Engineer: The target is an immunoglobulin domain-containing protein from Cyprinidae.

Target sequence: MWLTGVFGADEVKSVMEGDSVTLNPDLTQIQGFNQILWRFGSQGSIASIVGKDISYEDDEIFRDRLELDQTGNLTIKNMKTKHSGRYKAEINHSTGTLSTIFIVNVYGKHHIWSH

Starting minibinder: QEEEESQEEMLYEIYRDYYSMFQQYTKNPNPKEFEKQNKNIQQIQQFLKELKQQTKSKKIKKLIKKILKLLQLIQQLIKKHQ

Analyst: All structures and effects on binding here are a model's predictions, not measurements.

Engineer: Before I put Phe47→Tyr, in the binder's second helix, on the order sheet, is it predicted to hurt binding?

Analyst: The starting design has no reliable pose, so Phe47 has no assignable partner. And no, the mutation is predicted to be essentially neutral. Tyr47 lies against the target's Ser84 and Asn105, but its added hydroxyl brings no evident advantage. The starting sequence remains the working design.

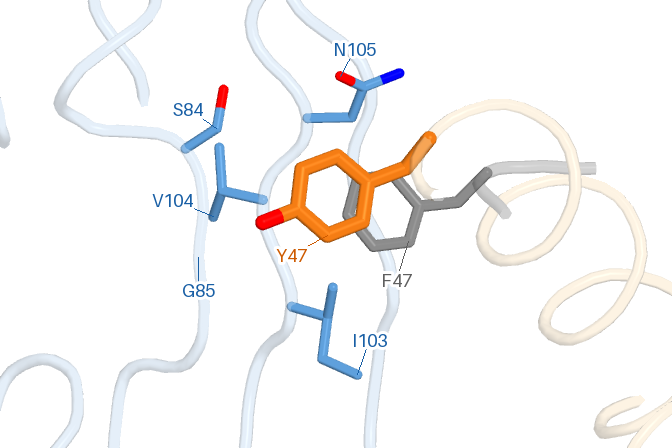
Phe47→Tyr with the target's Ser84 and Asn105, showing the old side chain in gray, the new one in orange and target residues in blue. In every panel, a dashed line is a polar contact in that particular model; the description keeps to bonds found in a majority of the models.

Engineer: Claim: Glu9→Asp, in the first helix, makes a better predicted binder. Agree or disagree?

Analyst: Glu9 likewise has no dependable contacts. I disagree; the prediction is about equal. Shortening the side chain while keeping its charge leaves the pose unresolved, so Glu9 stays.

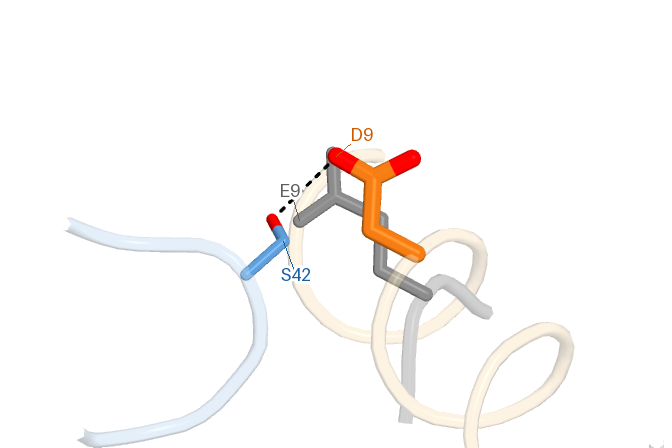
Glu9→Asp with the target's Ser42.

Engineer: What happens to binding with Asp17→His, also in the first helix?

Analyst: Asp17's partners are uncertain at this stage. Binding likely goes down. The variant has no trustworthy pose either, so no contact explains the cost of trading a negative charge for a mostly neutral ring.

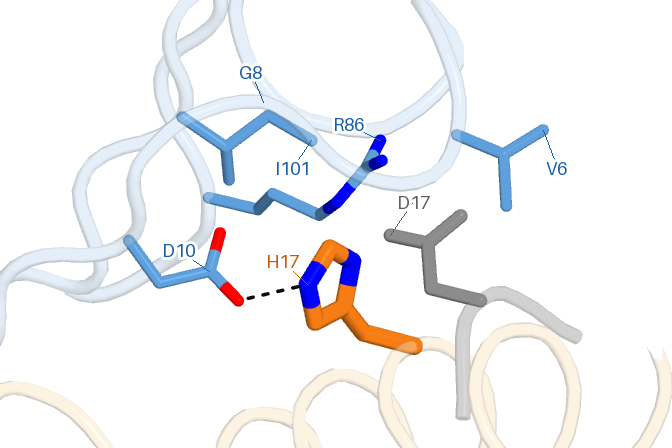
Asp17→His with the target's Gly8, Asp10 and Arg86.

Engineer: Could you check whether Lys36→Ile, in the second helix, gives the target a stronger partner?

Analyst: Lys36 has no known partner in the unplaced binder. Yes, a far stronger one is predicted, and this becomes the working design. The binder now takes a definite pose, yet Ile36 holds no consistent contact with the target. Replacing a flexible, charged side chain with a hydrophobic one may help indirectly, but the contacts don't show how.

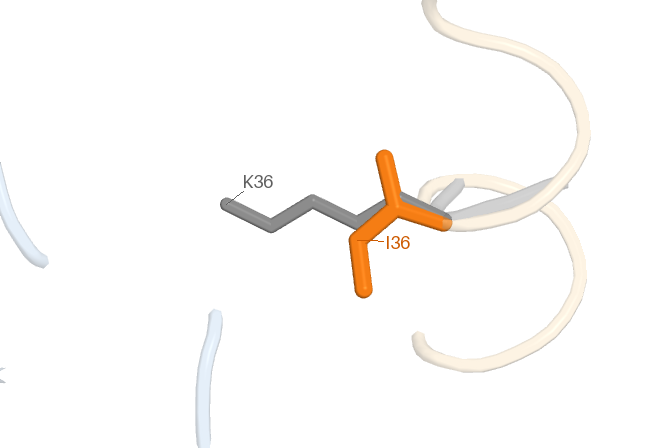
Lys36→Ile, with the old binder laid onto the new pose and no target residue close enough to draw.

Engineer: How would Met21→Leu change the binder's engagement with the target?

Analyst: Met21, in the first helix, rests against the target's Phe7. The mutation is predicted to weaken engagement sharply. Leu21 only grazes the target's Val6. Methionine's long, unbranched chain probably fits the aromatic ring in a way branched leucine cannot.

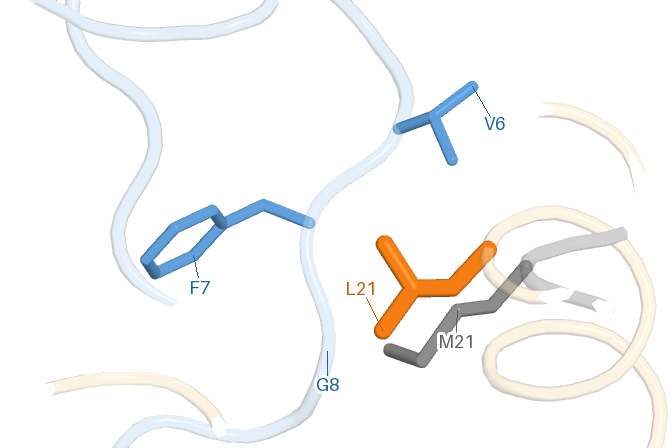
Met21→Leu with the target's Val6, Phe7 and Gly8.

Engineer: Give a verdict on Gln7→Leu: tighter, looser or the same?

Analyst: Gln7, early in the first helix, just brushes the target's Asn105. Much looser, by prediction, and the pose becomes unreliable. Leucine cannot hydrogen-bond with asparagine's amide, which may matter, though so light a contact hardly explains so large a loss.

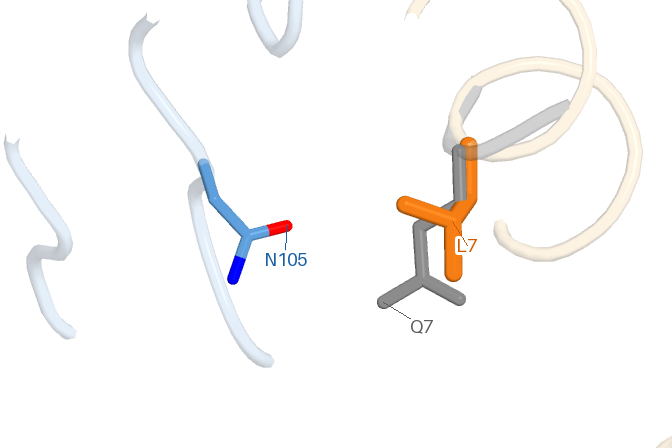
Gln7→Leu with the target's Asn105, the variant laid onto the earlier pose.

Engineer: Before I order Asp17→Tyr, tell me: does it hurt binding?

Analyst: In the working design, Asp17 sits against the target's Phe7 and Arg86, forming a salt bridge with the arginine. Yes, predicted binding suffers badly, and no dependable pose remains. Tyrosine removes the charge and adds bulk, and either could be responsible.

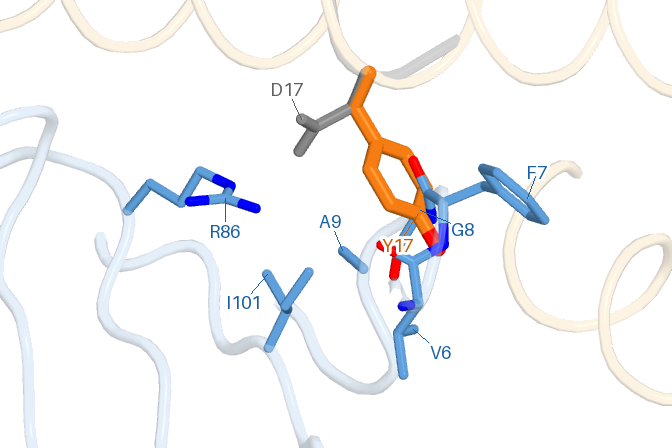
Asp17→Tyr with the target's Phe7 and Arg86, the variant laid onto the earlier pose.

Engineer: Claim: Asp17→Trp is a better predicted binder than the working design. Agree?

Analyst: It replaces the same contacts with the target's Phe7 and Arg86. I disagree; it is predicted to bind far worse, again without a settled pose. An indole can stack against arginine or phenylalanine, but here it apparently cannot substitute for a small acid.

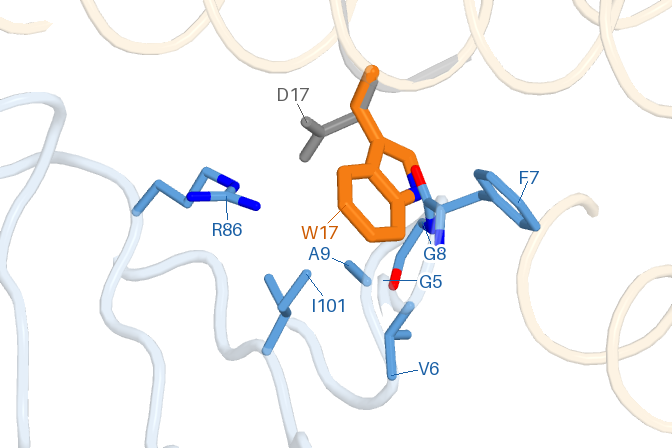
Asp17→Trp with the target's Phe7 and Arg86, the variant laid onto the earlier pose.

Engineer: What happens with Asp17→Asn?

Analyst: This swaps the carboxylate facing the target's Arg86 for an amide. Binding likely drops steeply, and the model cannot place the binder with confidence. Asparagine is almost the same size as aspartate, so the result points to the charge itself. Asp17 stays.

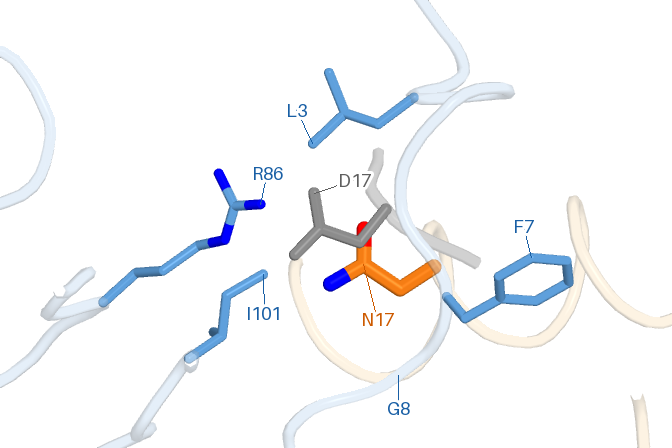
Asp17→Asn with the target's Phe7, Gly8 and Arg86.

Engineer: Would Ile14→Val give the target a stronger partner?

Analyst: Ile14, in the first helix, meets Ile103 on a target strand. Yes, a stronger partner is predicted, so Val14 joins Ile36 in the working design. Valine keeps the Ile103 contact, and two hydrogen bonds appear: binder Glu2 to the backbone of target Lys82, and binder Gln7 to target Asn105. One carbon fewer may let the helix settle more closely.

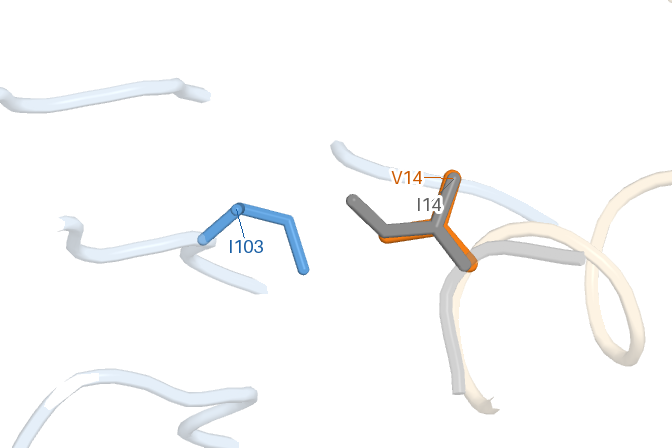
Ile14→Val with the target's Ile103.

Engineer: How would Tyr18→Lys change engagement?

Analyst: Tyr18, in the first helix, lies on the target's Gly8 and hydrogen-bonds to the backbone of its Ala9. Predicted engagement weakens greatly. Lys18 forms a salt bridge with the target's Asp10, and a few contacts appear elsewhere, but binder Met21 and Gln24 leave target Phe7, and binder Glu2 loses its bond to target Lys82. The new charge pair seems a poor exchange for tyrosine's fit against the loop.

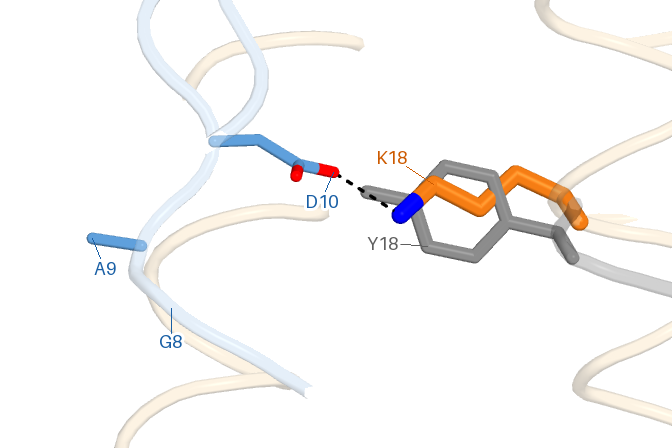
Tyr18→Lys with the target's Gly8, Ala9 and Asp10.

Engineer: Your verdict on Met21→Leu, now with Val14 in place: tighter, looser or the same?

Analyst: Met21 still rests on the target's Phe7. The prediction is much looser. This time leucine does reach Phe7, and binder Asn40 gains contacts with target Ala9, but binder Glu2 loses its bond to the target's Lys82 backbone. Merely touching the ring is apparently insufficient; methionine's shape seems to matter in both backgrounds.

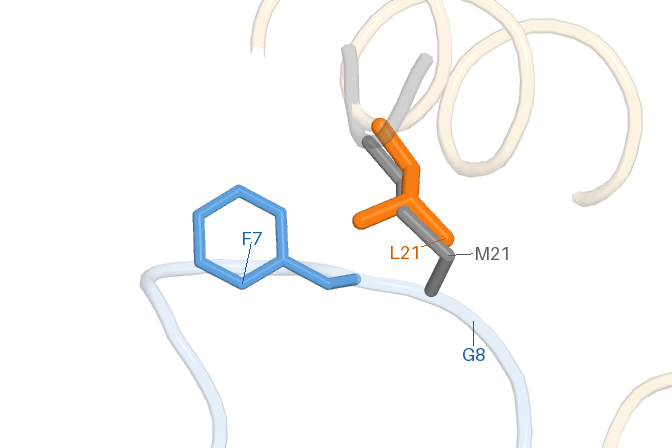
Met21→Leu with the target's Phe7 and Gly8.

Engineer: If I order Gln37→Asp, in the second helix, does it hurt binding?

Analyst: Gln37 makes only glancing contact with the target's Phe7. Yes, binding is expected to suffer. Asp37 has no lasting target contact. Its shorter reach and lower preference for helices could both contribute.

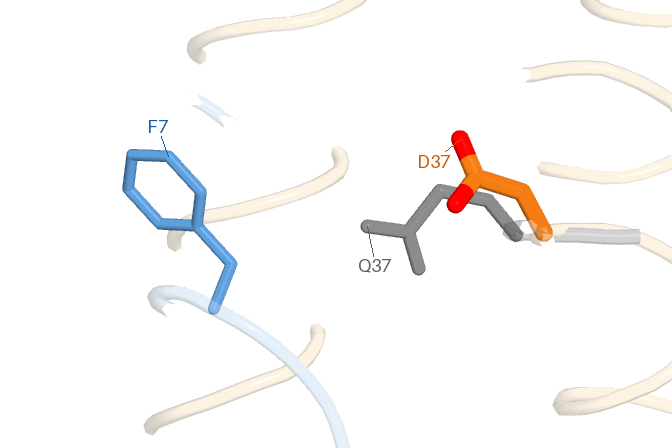
Gln37→Asp with the target's Phe7.

Engineer: Claim: Glu3→Trp improves predicted binding. Agree or disagree?

Analyst: Glu3, near the start of the first helix, leans on the target's Thr81. I disagree; it is predicted to bind far worse, with no credible pose. A bulky ring may not fit beside that polar residue, though size and lost charge cannot be separated here.

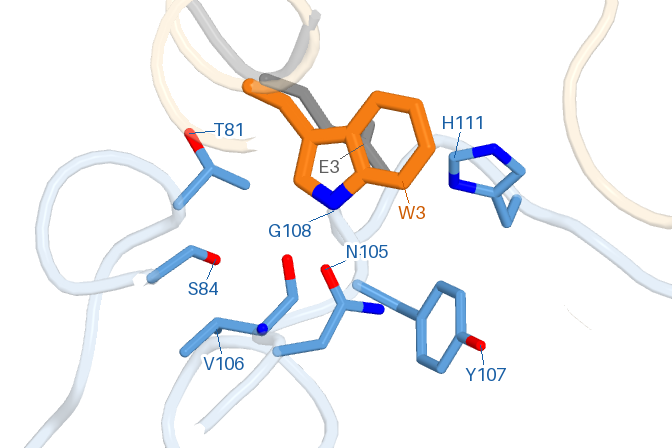
Glu3→Trp with the target's Thr81, Tyr107 and Gly108, the variant laid onto the earlier pose.

Engineer: What happens to binding with Tyr18→Trp?

Analyst: Tyr18 provides the Gly8 contact and the Ala9 backbone bond on the target's loop. Binding likely falls a long way. Trp18 still covers Gly8 but lacks the hydrogen bond. Binder Asn40 bonds to the Ala9 backbone instead, while losing contact with target Asp10. Taken with lysine, this suggests the site needs tyrosine's ring and hydroxyl together.

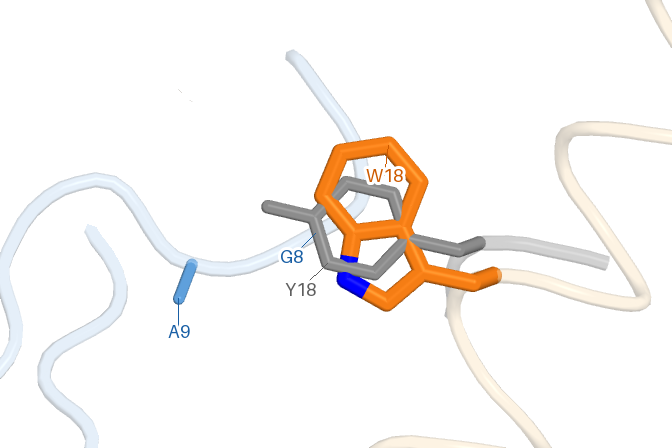
Tyr18→Trp with the target's Gly8 and Ala9.

Engineer: Could you check whether Ile36→Val makes a stronger partner?

Analyst: In the current working design, Ile36 nestles against the target's Trp2. No, a weaker one is predicted. Val36 only skims the target's Thr4, and a new bond from binder Asn40 to the target's Ala9 backbone doesn't compensate. Isoleucine outdoes both lysine and valine, so this position probably wants a hydrophobic side chain with enough reach.

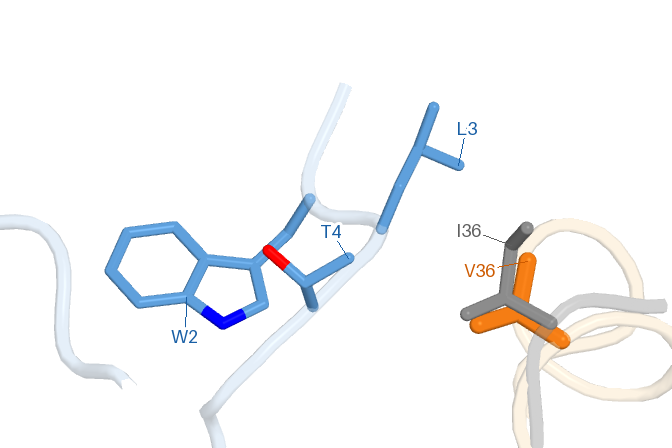
Ile36→Val with the target's Trp2, Leu3 and Thr4.

Engineer: How would Gln54→Asp change engagement?

Analyst: Gln54, late in the second helix, has no persistent partner on the target. The mutation is predicted to strengthen engagement, and it joins the working design. Asp54 touches the target's His111 and hydrogen-bonds to it, as suits a carboxylate beside a histidine. Binder Glu3 also gains contact with target Tyr107 and a bond to the Gly108 backbone. These additions plausibly outweigh binder Glu2 moving near the like-charged target Glu17.

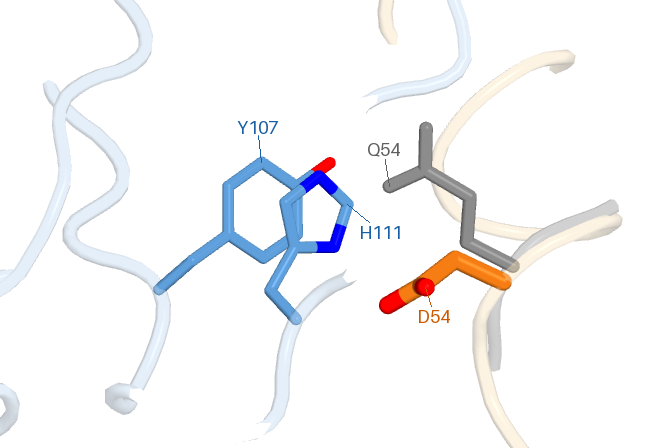
Gln54→Asp with the target's Tyr107 and His111.

Engineer: Give a verdict on Asp17→Glu: tighter, looser or the same?

Analyst: Asp17 still touches the target's Phe7 and pairs with its Arg86. Looser, the model predicts. Glu17 keeps the salt bridge and adds a bond to the target's Gly8 backbone, but leaves Phe7. Binder Glu13 also loses contact with target Gly41, and binder Glu50 loses its bond to target His115. The extra methylene probably shifts the fit, so length seems to count alongside charge.

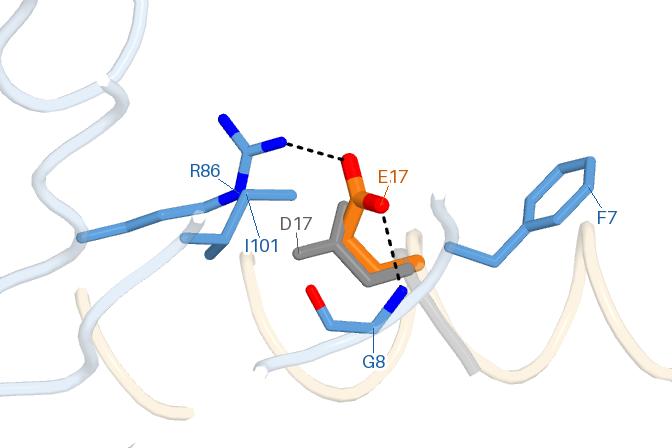
Asp17→Glu with the target's Phe7, Gly8 and Arg86.

Engineer: Before Glu13→Pro goes on the order sheet, does it hurt binding?

Analyst: Glu13 lies midway along the first helix, against the target's Gly41 and Arg86. Yes, predicted binding suffers severely, and the pose is no longer dependable. Proline lacks the backbone hydrogen a helix needs, so it probably distorts the main binding helix while also removing an acid near Arg86.

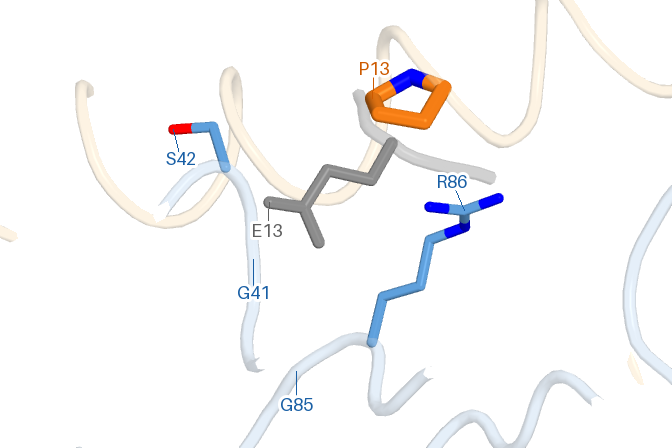
Glu13→Pro with the target's Gly41 and Arg86.

Engineer: Which design comes out best overall?

Analyst: The one carrying Ile14→Val + Lys36→Ile + Gln54→Asp. It is predicted to bind far better than the start, with a confidently modelled interface.

Final sequence: QEEEESQEEMLYEVYRDYYSMFQQYTKNPNPKEFEIQNKNIQQIQQFLKELKQDTKSKKIKKLIKKILKLLQLIQQLIKKHQ

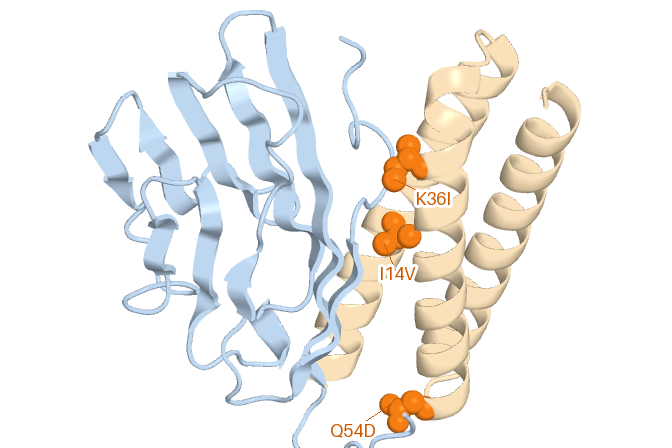
The final complex, with the target in pale blue, the binder in pale orange and the side chains that differ from the start as orange spheres.

Engineer: So what does this target want from a binder?

Analyst: The predictions favor a first helix that combines close packing with precisely placed polar groups. On the binder, position 17 wants aspartate for the target's Arg86, position 18 tyrosine for its Gly8 and Ala9, and position 21 methionine for its Phe7. Position 14 does better with compact valine than isoleucine against target Ile103. Binder Glu3, Gln7 and Glu13 are worth keeping, facing target Thr81, Asn105 and Arg86 respectively, though each has only one alternative for comparison.

On the second helix, the predictions favor isoleucine at 36, although it holds no steady contact in the final model, glutamine over aspartate at 37, and aspartate at 54 for target His111. Binder Met10, Ile44, Phe47 and Leu51 supply hydrophobic packing around target Ile103, Val12, Asn105 and Tyr107, but their individual importance is unsettled.

They argue against neutralizing or lengthening Asp17, putting tryptophan at 3 or 18, leucine at 7 or 21, or proline inside the binding helix. A new salt bridge or hydrogen bond is also no guarantee of better predicted binding when the surrounding contacts give way.